# Fitting a nanobody to an acidic face of an MmcQ-like protein

Aspartate and glutamate are comfortable in water, and a binder that covers them has to make up for the water it displaces. That is the problem posed by this site on an MmcQ-like protein, a mostly helical surface where acidic side chains lie among leucines, prolines and a methionine.

The target sequence is: MTPQELRAFCLNFNASTEEFPFGPEASVFKVLGKMFALSTLGATPLTVNLKCDPDDAVRLREEHPAIVPGWHMNKRHWNTVTVAELPAPMVRELVEDSYDLVVAGLPKAQRLRLDRP

The starting nanobody is: EVQLVESGGGVVQPGGSLRLSCAASGFTFSSWRMSWVRQAPGKGPEWVSSIYRYGWLILYADSVKGRFTISRDNSKNTLYLQMNSLRPEDTALYYCARDISIWRLGYYDYSSQGTLVTVSS

Predicted complex (target, then binder):
């Protein structure tokens, strides 16, 4: 998965926006003001920081060297994923799970706007 | 109405194999993480395995890792559990559940009634 493919996938989610609150090198992808992904798209190796259920995060890190505790983030709820070390479909599933977790934390009215359960 | 209907239980000898199926209806199956849970006689529920919506992310309890394989066929709205190298400790009522852990960390909003797996010599 290329940086351009990762960026396009993150932006294809409903109400997704790209912002740069930490400077132009770090893309922050948000849904209704809440971050669901962060990536320095120009860096090598390409990584993305994603939200994850804390219990799932522990198990995923045990099974996948590419998945480590979130760098500069709440390590309980965030992972850093090295994108090239996983199949592209798996990276997409991790990104979608992060988006869904963030949406789940939104007020009911906003969740209904996004067509999520 | 959400429905989950499991099948494939039975009696096997230690070291044997069984394959459980869970047929889903009444919801968009491919949009949901799914889980297998078991309950041994006189004990509380024990999580066994989960599979994310597209089947790329899979989680196992340590007690079954390497012996059990979860899978799903989204075109048939069906969840599977292949159980190999069965032990007497695997004897339980097995049921499938629609996983809402995104909302409540391991809570299930719908589950099947269960199929009994008995492992005895």
């Amino acid at each position: 998965m290329t940086p351009q493919e990762l960026r396009a996938f993150c932006l294809n989610f409903n109400a997704s926006t790209e912002e740069f609150p930490f400077g132009p090198e770090a893309s922050v992808f948000k849904v209704l003001g809440k971050m669901f992904a962060l990536s320095t798209l120009g860096a090598t190796p390409l990584t993305v920081n994603l939200k994850c259920d804390p219990d799932d995060a522990v198990r995923l890190r045990e099974e996948h060297p590419a998945i480590v505790p979130g760098w500069h983030m709440n390590k309980r709820h965030w992972n850093t994923v090295t994108v090239a070390e996983l199949p592209a479909p798996m990276v997409r599933e991790l990104v979608e799970d992060s988006y869904d977790l963030v949406v789940a934390g939104l007020p009911k009215a906003q969740r209904l706007r996004l067509d999520r359960p | 109405e959400v429905q989950l209907v499991e099948s494939g239980g039975g009696v096997v000898q230690p070291g044997g194999s069984l394959r459980l199926s869970c047929a889903a209806s009444g919801f968009t199956f491919s949009s949901w993480r799914m889980s297998w849970v078991r309950q041994a006689p006189g004990k509380g529920p024990e999580w066994v395995s989960s599979i994310y919506r597209y089947g790329w992310l899979i989680l196992y309890a340590d007690s079954v890792k390497g012996r059990f394989t979860i899978s799903r066929d989204n075109s048939k709205n069906t969840l599977y559990l292949q159980m190999n190298s069965l032990r007497p400790e695997d004897t339980a009522l097995y049921y499938c559940a629609r996983d809402i852990s995104i909302w409540r960390l391991g809570y299930y909003d719908y589950s099947s009634q269960g199929t009994l797996v008995t492992v005895s010599s």

Every structure and binding outcome described here is predicted by computation, and none has been measured. Each trial is compared with the reference, the best design so far, which is at first the starting nanobody. Substitutions are always in the binder, and numbering runs sequentially along each chain, without an antibody scheme.

## Y52N

Binder Y52 hydrogen-bonds to target D56 and lies against E93 and D97. What does asparagine do in its place?

Predicted binding is greatly reduced, and no reliable pose emerges. Asparagine can form hydrogen bonds, but probably lacks the ring's reach and surface.

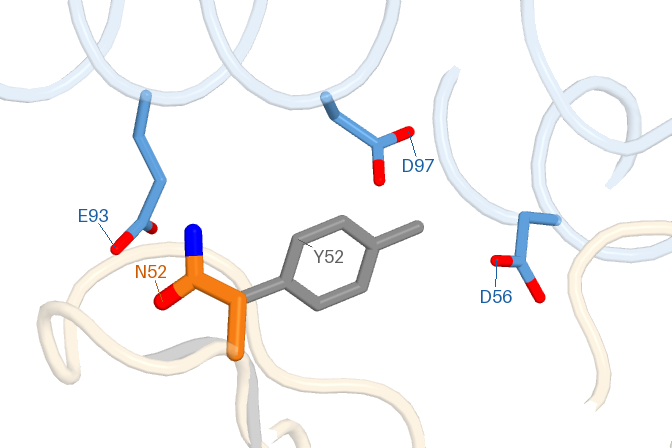
Y52N overlaid on the reference pose, with the old side chain gray, the new one orange, and target D56, E93 and D97 blue. Throughout, dashed lines are the polar contacts of just the one model drawn; a bond that most other predictions lack is treated as absent in the text.

## G55H/W56A

Binder G55 grazes target E93, while W56 covers target P87, P89 and M90 and has a backbone hydrogen bond to E93. What if the first grows and the second shrinks?

The variant is far inferior by the score and cannot be placed with confidence. Crowding at 55, loss of the ring at 56, or both could be responsible.

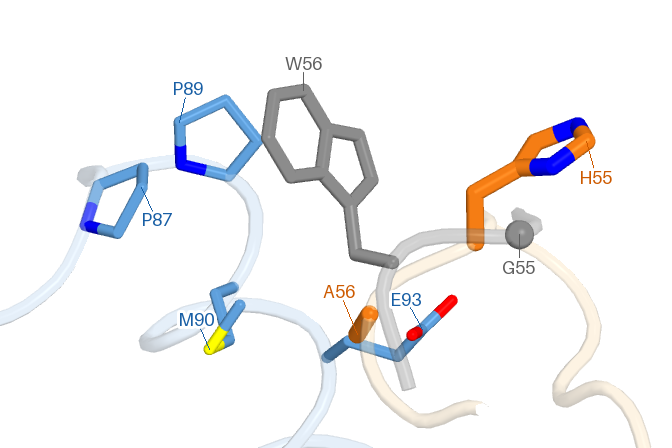
G55H/W56A overlaid on the reference pose, beside target P87, P89, M90 and E93.

## Y54F/G55I

Binder Y54 rests on target E93 and E96, with a backbone hydrogen bond to E93 and a further hydrogen bond to E96. What follows from removing its hydroxyl while G55, at the edge of target E93, becomes isoleucine?

Predicted binding is sharply reduced, leaving the pose uncertain. The hydroxyl may matter, or a branched residue may strain the loop; the trial cannot separate these.

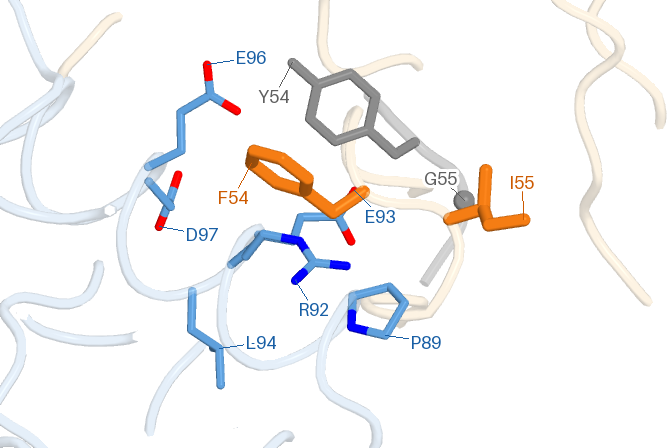
Y54F/G55I overlaid on the reference pose, near target E93, E96 and their neighbours.

## L57F

Binder L57 nestles against target M90, E93 and L94, with a backbone hydrogen bond to E93. How does a larger hydrophobic residue fare?

It is far inferior by the score, with no dependable pose. The space probably cannot accommodate a rigid aromatic ring.

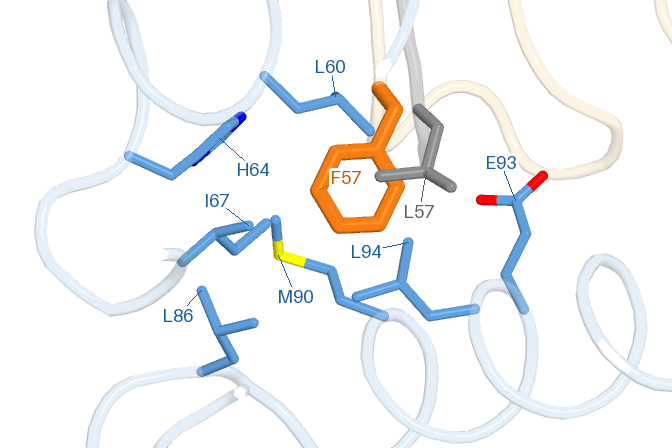
L57F among target residues including L60, M90, E93 and L94.

## Y54H/W56H

Binder Y54 meets target E93 and E96, and W56 spans target P87, P89 and M90. Can histidine stand in for both?

Predicted binding is reduced, and the placement is unresolved. Smaller, more polar rings may cover the surface less well, though neither substitution is tested alone.

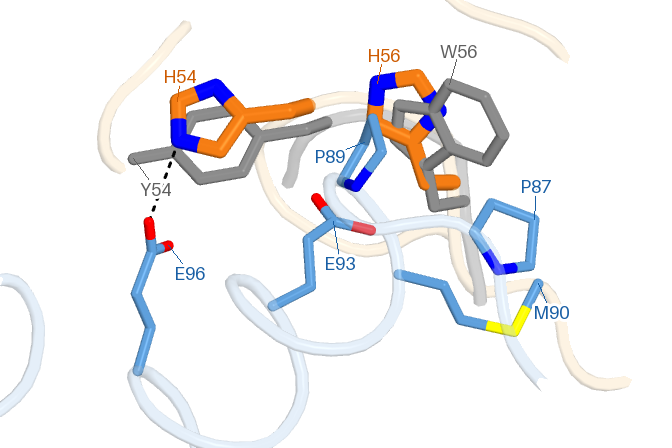
Y54H/W56H with target P87, P89, M90, E93 and E96.

## L105R

Binder L105 makes only glancing contact with target D53. What does arginine do here?

Predicted binding is greatly improved, and L105R enters the reference. The contacts do not explain this, since R105 is modelled near the like-charged target R76. One possibility is a general attraction to the acidic surface.

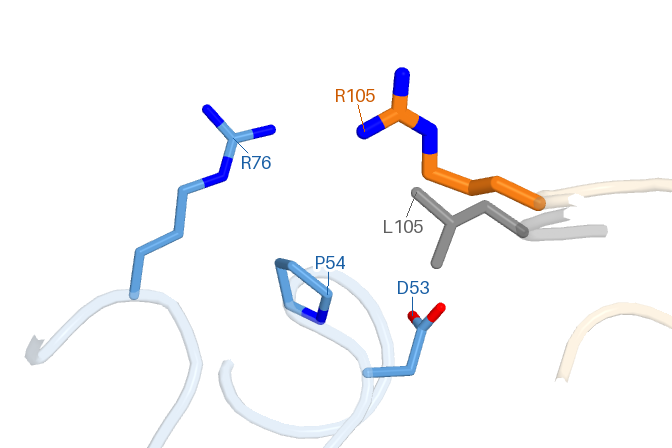
L105R with target D53, P54 and R76.

## W56P

Can proline take over from binder W56, which lies across target P87, P89 and M90 and has a backbone hydrogen bond to E93?

The variant is far inferior by the score and finds no convincing pose. Proline removes the broad ring and restricts the backbone, and either could disrupt the fit.

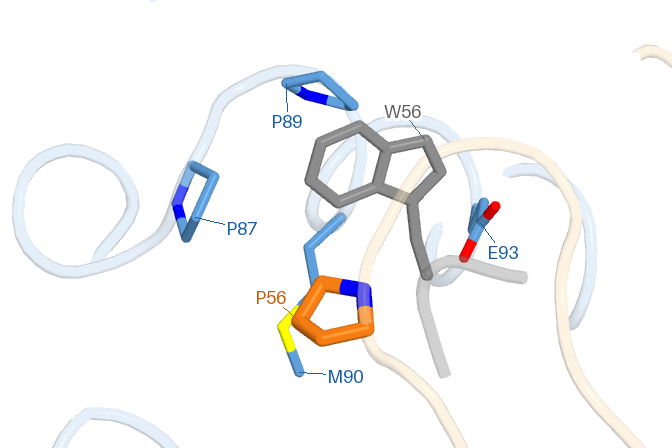
W56P with target P87, P89, M90 and E93.

## W56A

What if binder W56, over target P87, P89 and M90, becomes alanine while binder G55 stays intact?

Predicted binding is greatly reduced, with no reliable placement. This substitution suffices for a large loss, which suggests that tryptophan's hydrophobic coverage matters in its own right.

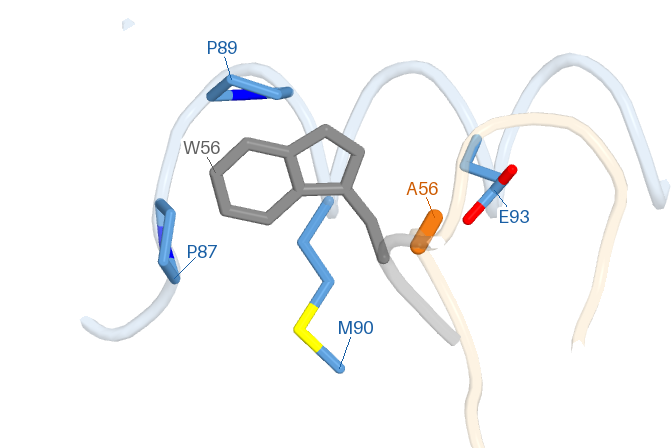
W56A overlaid on the reference pose, beside target P87, P89, M90 and E93.

## Y52V

Binder Y52 reaches target D56 with a hydrogen bond and leans on E93 and D97. Does a compact nonpolar residue suit this spot?

Valine is far inferior by the score, and the pose is uncertain. It has no hydroxyl and is probably too short to replace the ring's packing.

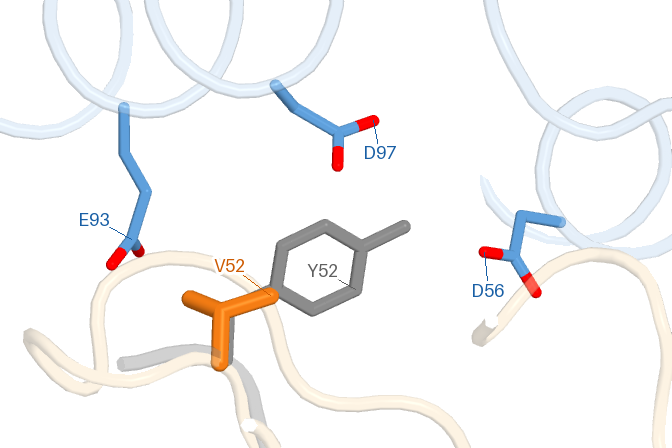
Y52V overlaid on the reference pose, beside target D56, E93 and D97.

## W56Y

How does tyrosine compare with binder W56 as a cover for target P87, P89 and M90?

Predicted binding is strongly reduced. Y56 still touches those residues, rests on target E93 and keeps the backbone hydrogen bond, but the pose shifts. Tryptophan's particular size and shape may help set the binder's orientation.

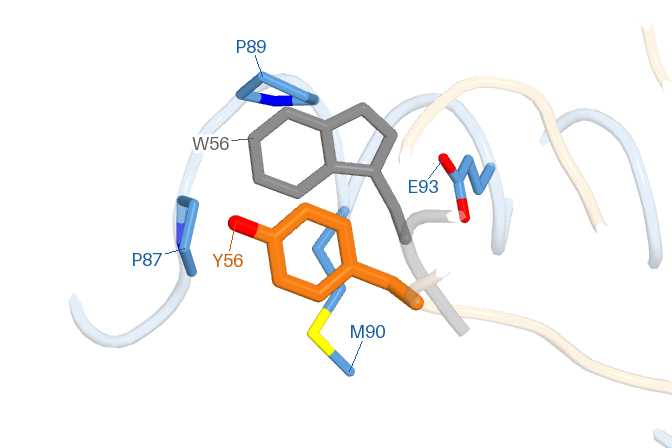
W56Y with target P87, P89, M90 and E93.

## L57V

Binder L57 sits against target M90, E93 and L94. What happens when it shortens to valine?

Predicted binding is improved, so L57V joins L105R in the reference. V57 keeps those contacts and the backbone hydrogen bond to E93, and also meets target L60. Binder G55 gains a backbone hydrogen bond to target E93. A compact side chain may let the loop settle better, consistent with the loss seen for phenylalanine.

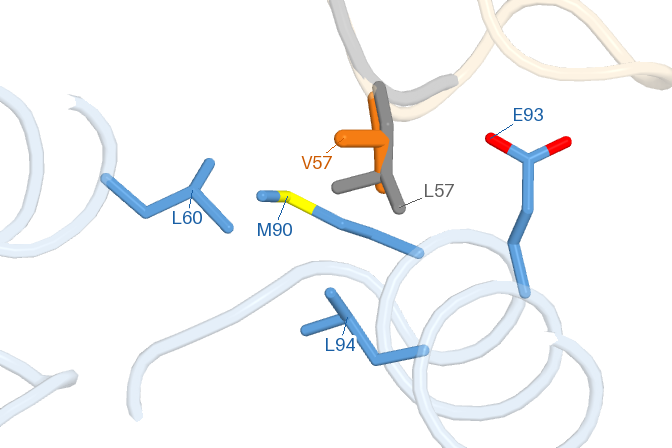
L57V with target L60, M90, E93 and L94.

## Y52R/L59P

Binder Y52 contacts target D56, E93 and D97, while binder L59 lies against target D56, R59 and L60. What do arginine and proline do in their places?

The pair is far inferior by the score and yields no trustworthy pose. Arginine may fit poorly despite its complementary charge, or proline may distort the strand.

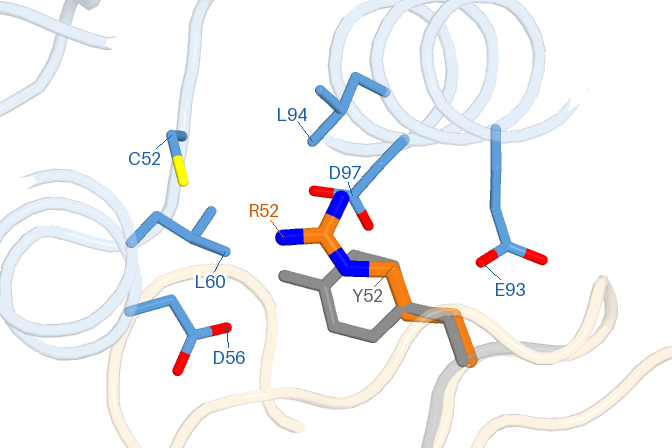
Y52R overlaid on the reference pose, among target residues including D56, E93 and D97.

## R33P

Binder R33 forms a salt bridge with target D56. What is the effect of proline here?

Predicted binding is greatly reduced. P33 has no lasting contact with the target, binder Y54 loses its hydrogen bond to target E96, and binder V57 leaves target L60. Binder R105 now pairs with target D56, but this apparently cannot offset the lost bridge or a disturbed backbone.

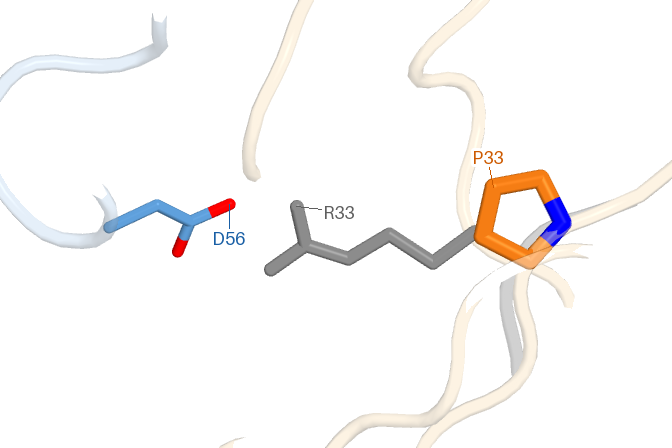
R33P with target D56.

## R33N/G55D

Binder R33 pairs with target D56, and binder G55 has a backbone hydrogen bond to target E93. How do asparagine and aspartate compare?

They are far inferior by the score, with no settled pose. Removing a positive charge and adding a negative one plausibly both hurt on an acidic surface, though their shares are unknown.

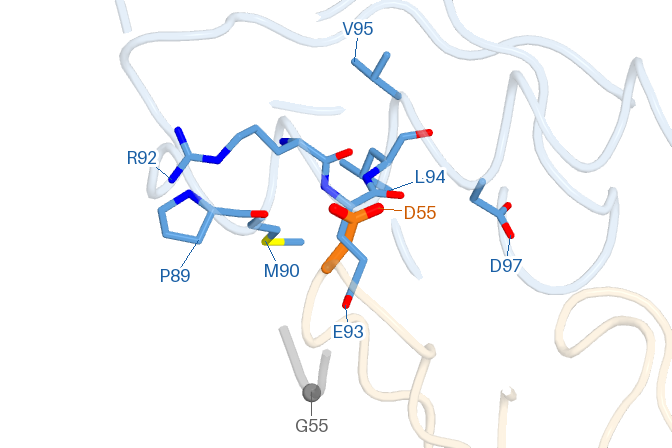
G55D overlaid on the reference pose, near target E93, D97 and surrounding residues.

## Y54P

Binder Y54 lies against target E93 and E96 and hydrogen-bonds to both. How does the loop respond to proline?

Predicted binding is sharply reduced, and no clear pose remains. Proline has neither a backbone NH nor a long polar side chain, so it probably cannot sustain those bonds.

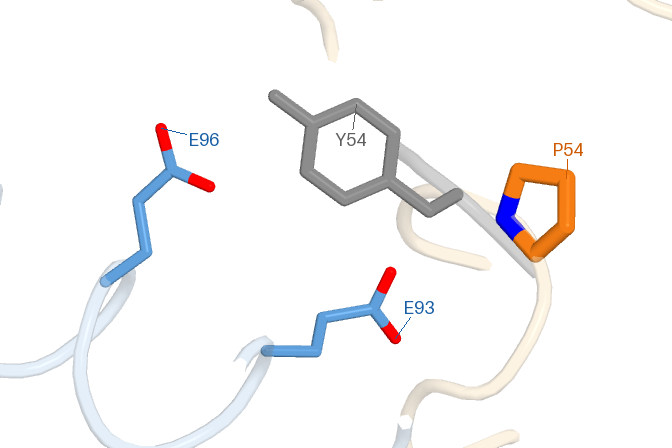
Y54P overlaid on the reference pose, beside target E93 and E96.

## W56A/R105V

Binder W56 covers target P87, P89 and M90, and in this reference binder R105 just brushes target D53. What if both become small and nonpolar?

The result is far inferior by the score. A56 touches target P89, M90 and E93 but misses P87, and V105 makes no persistent contact. Binder R53 gains a backbone hydrogen bond to target E93 as G55 loses its own, and binder V57 parts from target L60. Given its earlier result, W56A could explain the loss, with the missing charge perhaps adding to it.

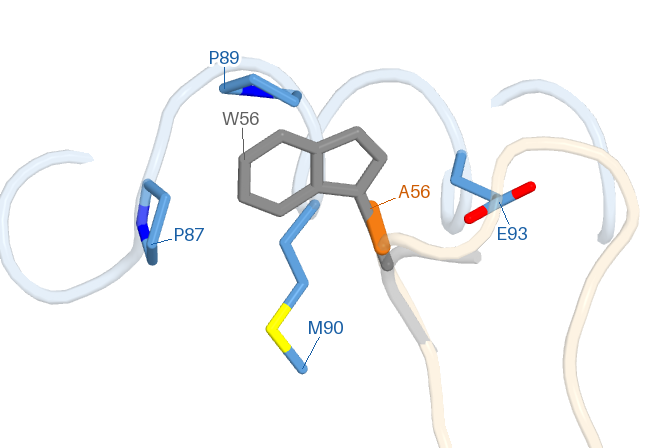
W56A with target P87, P89, M90 and E93.

## G55E/R105K

Binder G55 has a backbone hydrogen bond to target E93, while binder R105 skims target D53. What do glutamate and lysine bring?

Predicted binding is greatly reduced, even though K105 forms salt bridges with target D53 and D55. Binder E55 loses the hydrogen bond and hardly meets target E93. Charge repulsion or lost glycine flexibility is a plausible cause, but the substitutions are not separated.

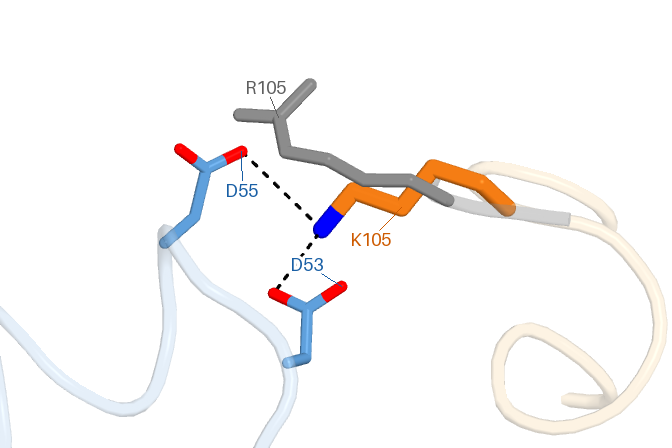
R105K with target D53 and D55.

## Y54R/S101R

Binder Y54 engages target E93 and E96, whereas binder S101 has no stable partner on the target. What happens when both become arginine?

The variant is superior by the score and becomes the reference. R54 keeps the packing and backbone hydrogen bond at target E93 and forms a salt bridge with E96. R101 rests on target D53 and pairs with D56. Binder G55 loses its bond to target E93, and binder V57 its contact with target M90. The new charge pairs probably outweigh these losses, although neither arginine can be credited alone.

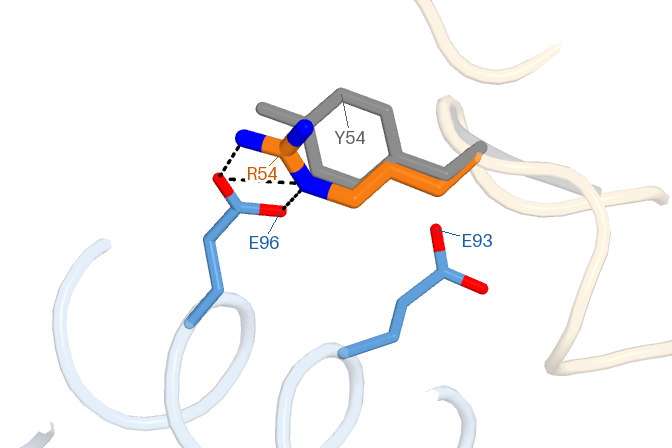
Y54R with target E93 and E96.

## Y52V with the added arginines

Binder Y52 still hydrogen-bonds to target D56 and lies on E93 and D97. Can valine replace it in this more positive binder?

Predicted binding is again greatly reduced, without a reliable pose. Extra charge apparently does not replace tyrosine's fit.

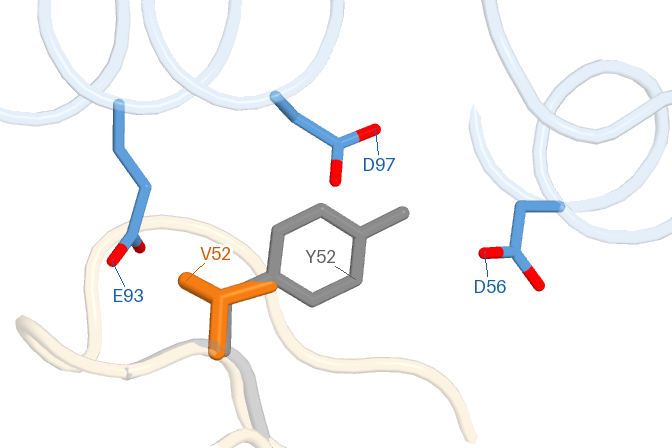
Y52V overlaid on the reference pose, beside target D56, E93 and D97.

## What this target wants from a binder

The best design carries Y54R/L57V/S101R/L105R. It is far superior to the start by the score, and its interface is predicted with confidence.

Its sequence is: EVQLVESGGGVVQPGGSLRLSCAASGFTFSSWRMSWVRQAPGKGPEWVSSIYRRGWVILYADSVKGRFTISRDNSKNTLYLQMNSLRPEDTALYYCARDIRIWRRGYYDYSSQGTLVTVSS

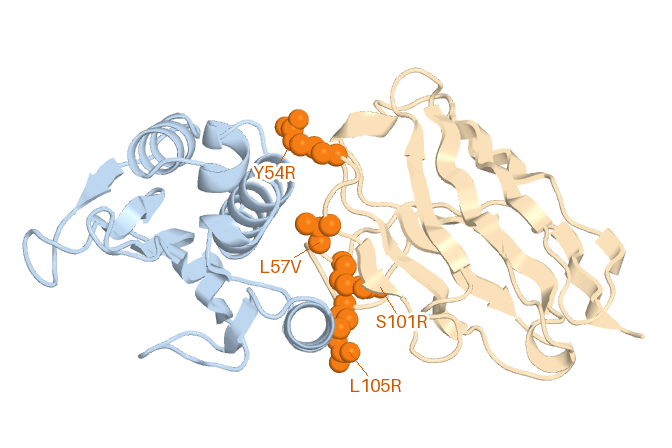
The final complex, with the target pale blue, the binder pale orange and the side chains that differ from the start as orange spheres.

The predictions favor positive charge facing the target's acids. Binder R33 and R101 pair with target D56, binder R53 with target E96 and D100, and binder R54 with target E96. Arginine is also favored over leucine at 105, although it has no steady contact in the final complex.

They also favor particular shapes: tyrosine at binder position 52 to reach target D56, tryptophan at 56 to cover target P87, P89 and M90, and a compact valine at 57 against target L60 and L94. Binder W47, L59 and I102 add packing, but their individual importance is untested.

The predictions argue against replacing binder Y52 or W56, putting an aromatic ring at 57, or introducing proline at 33, 54 or 56. Glycine remains the safest choice at 55, where every bulky or acidic replacement accompanies a large loss in predicted binding, though always alongside another substitution.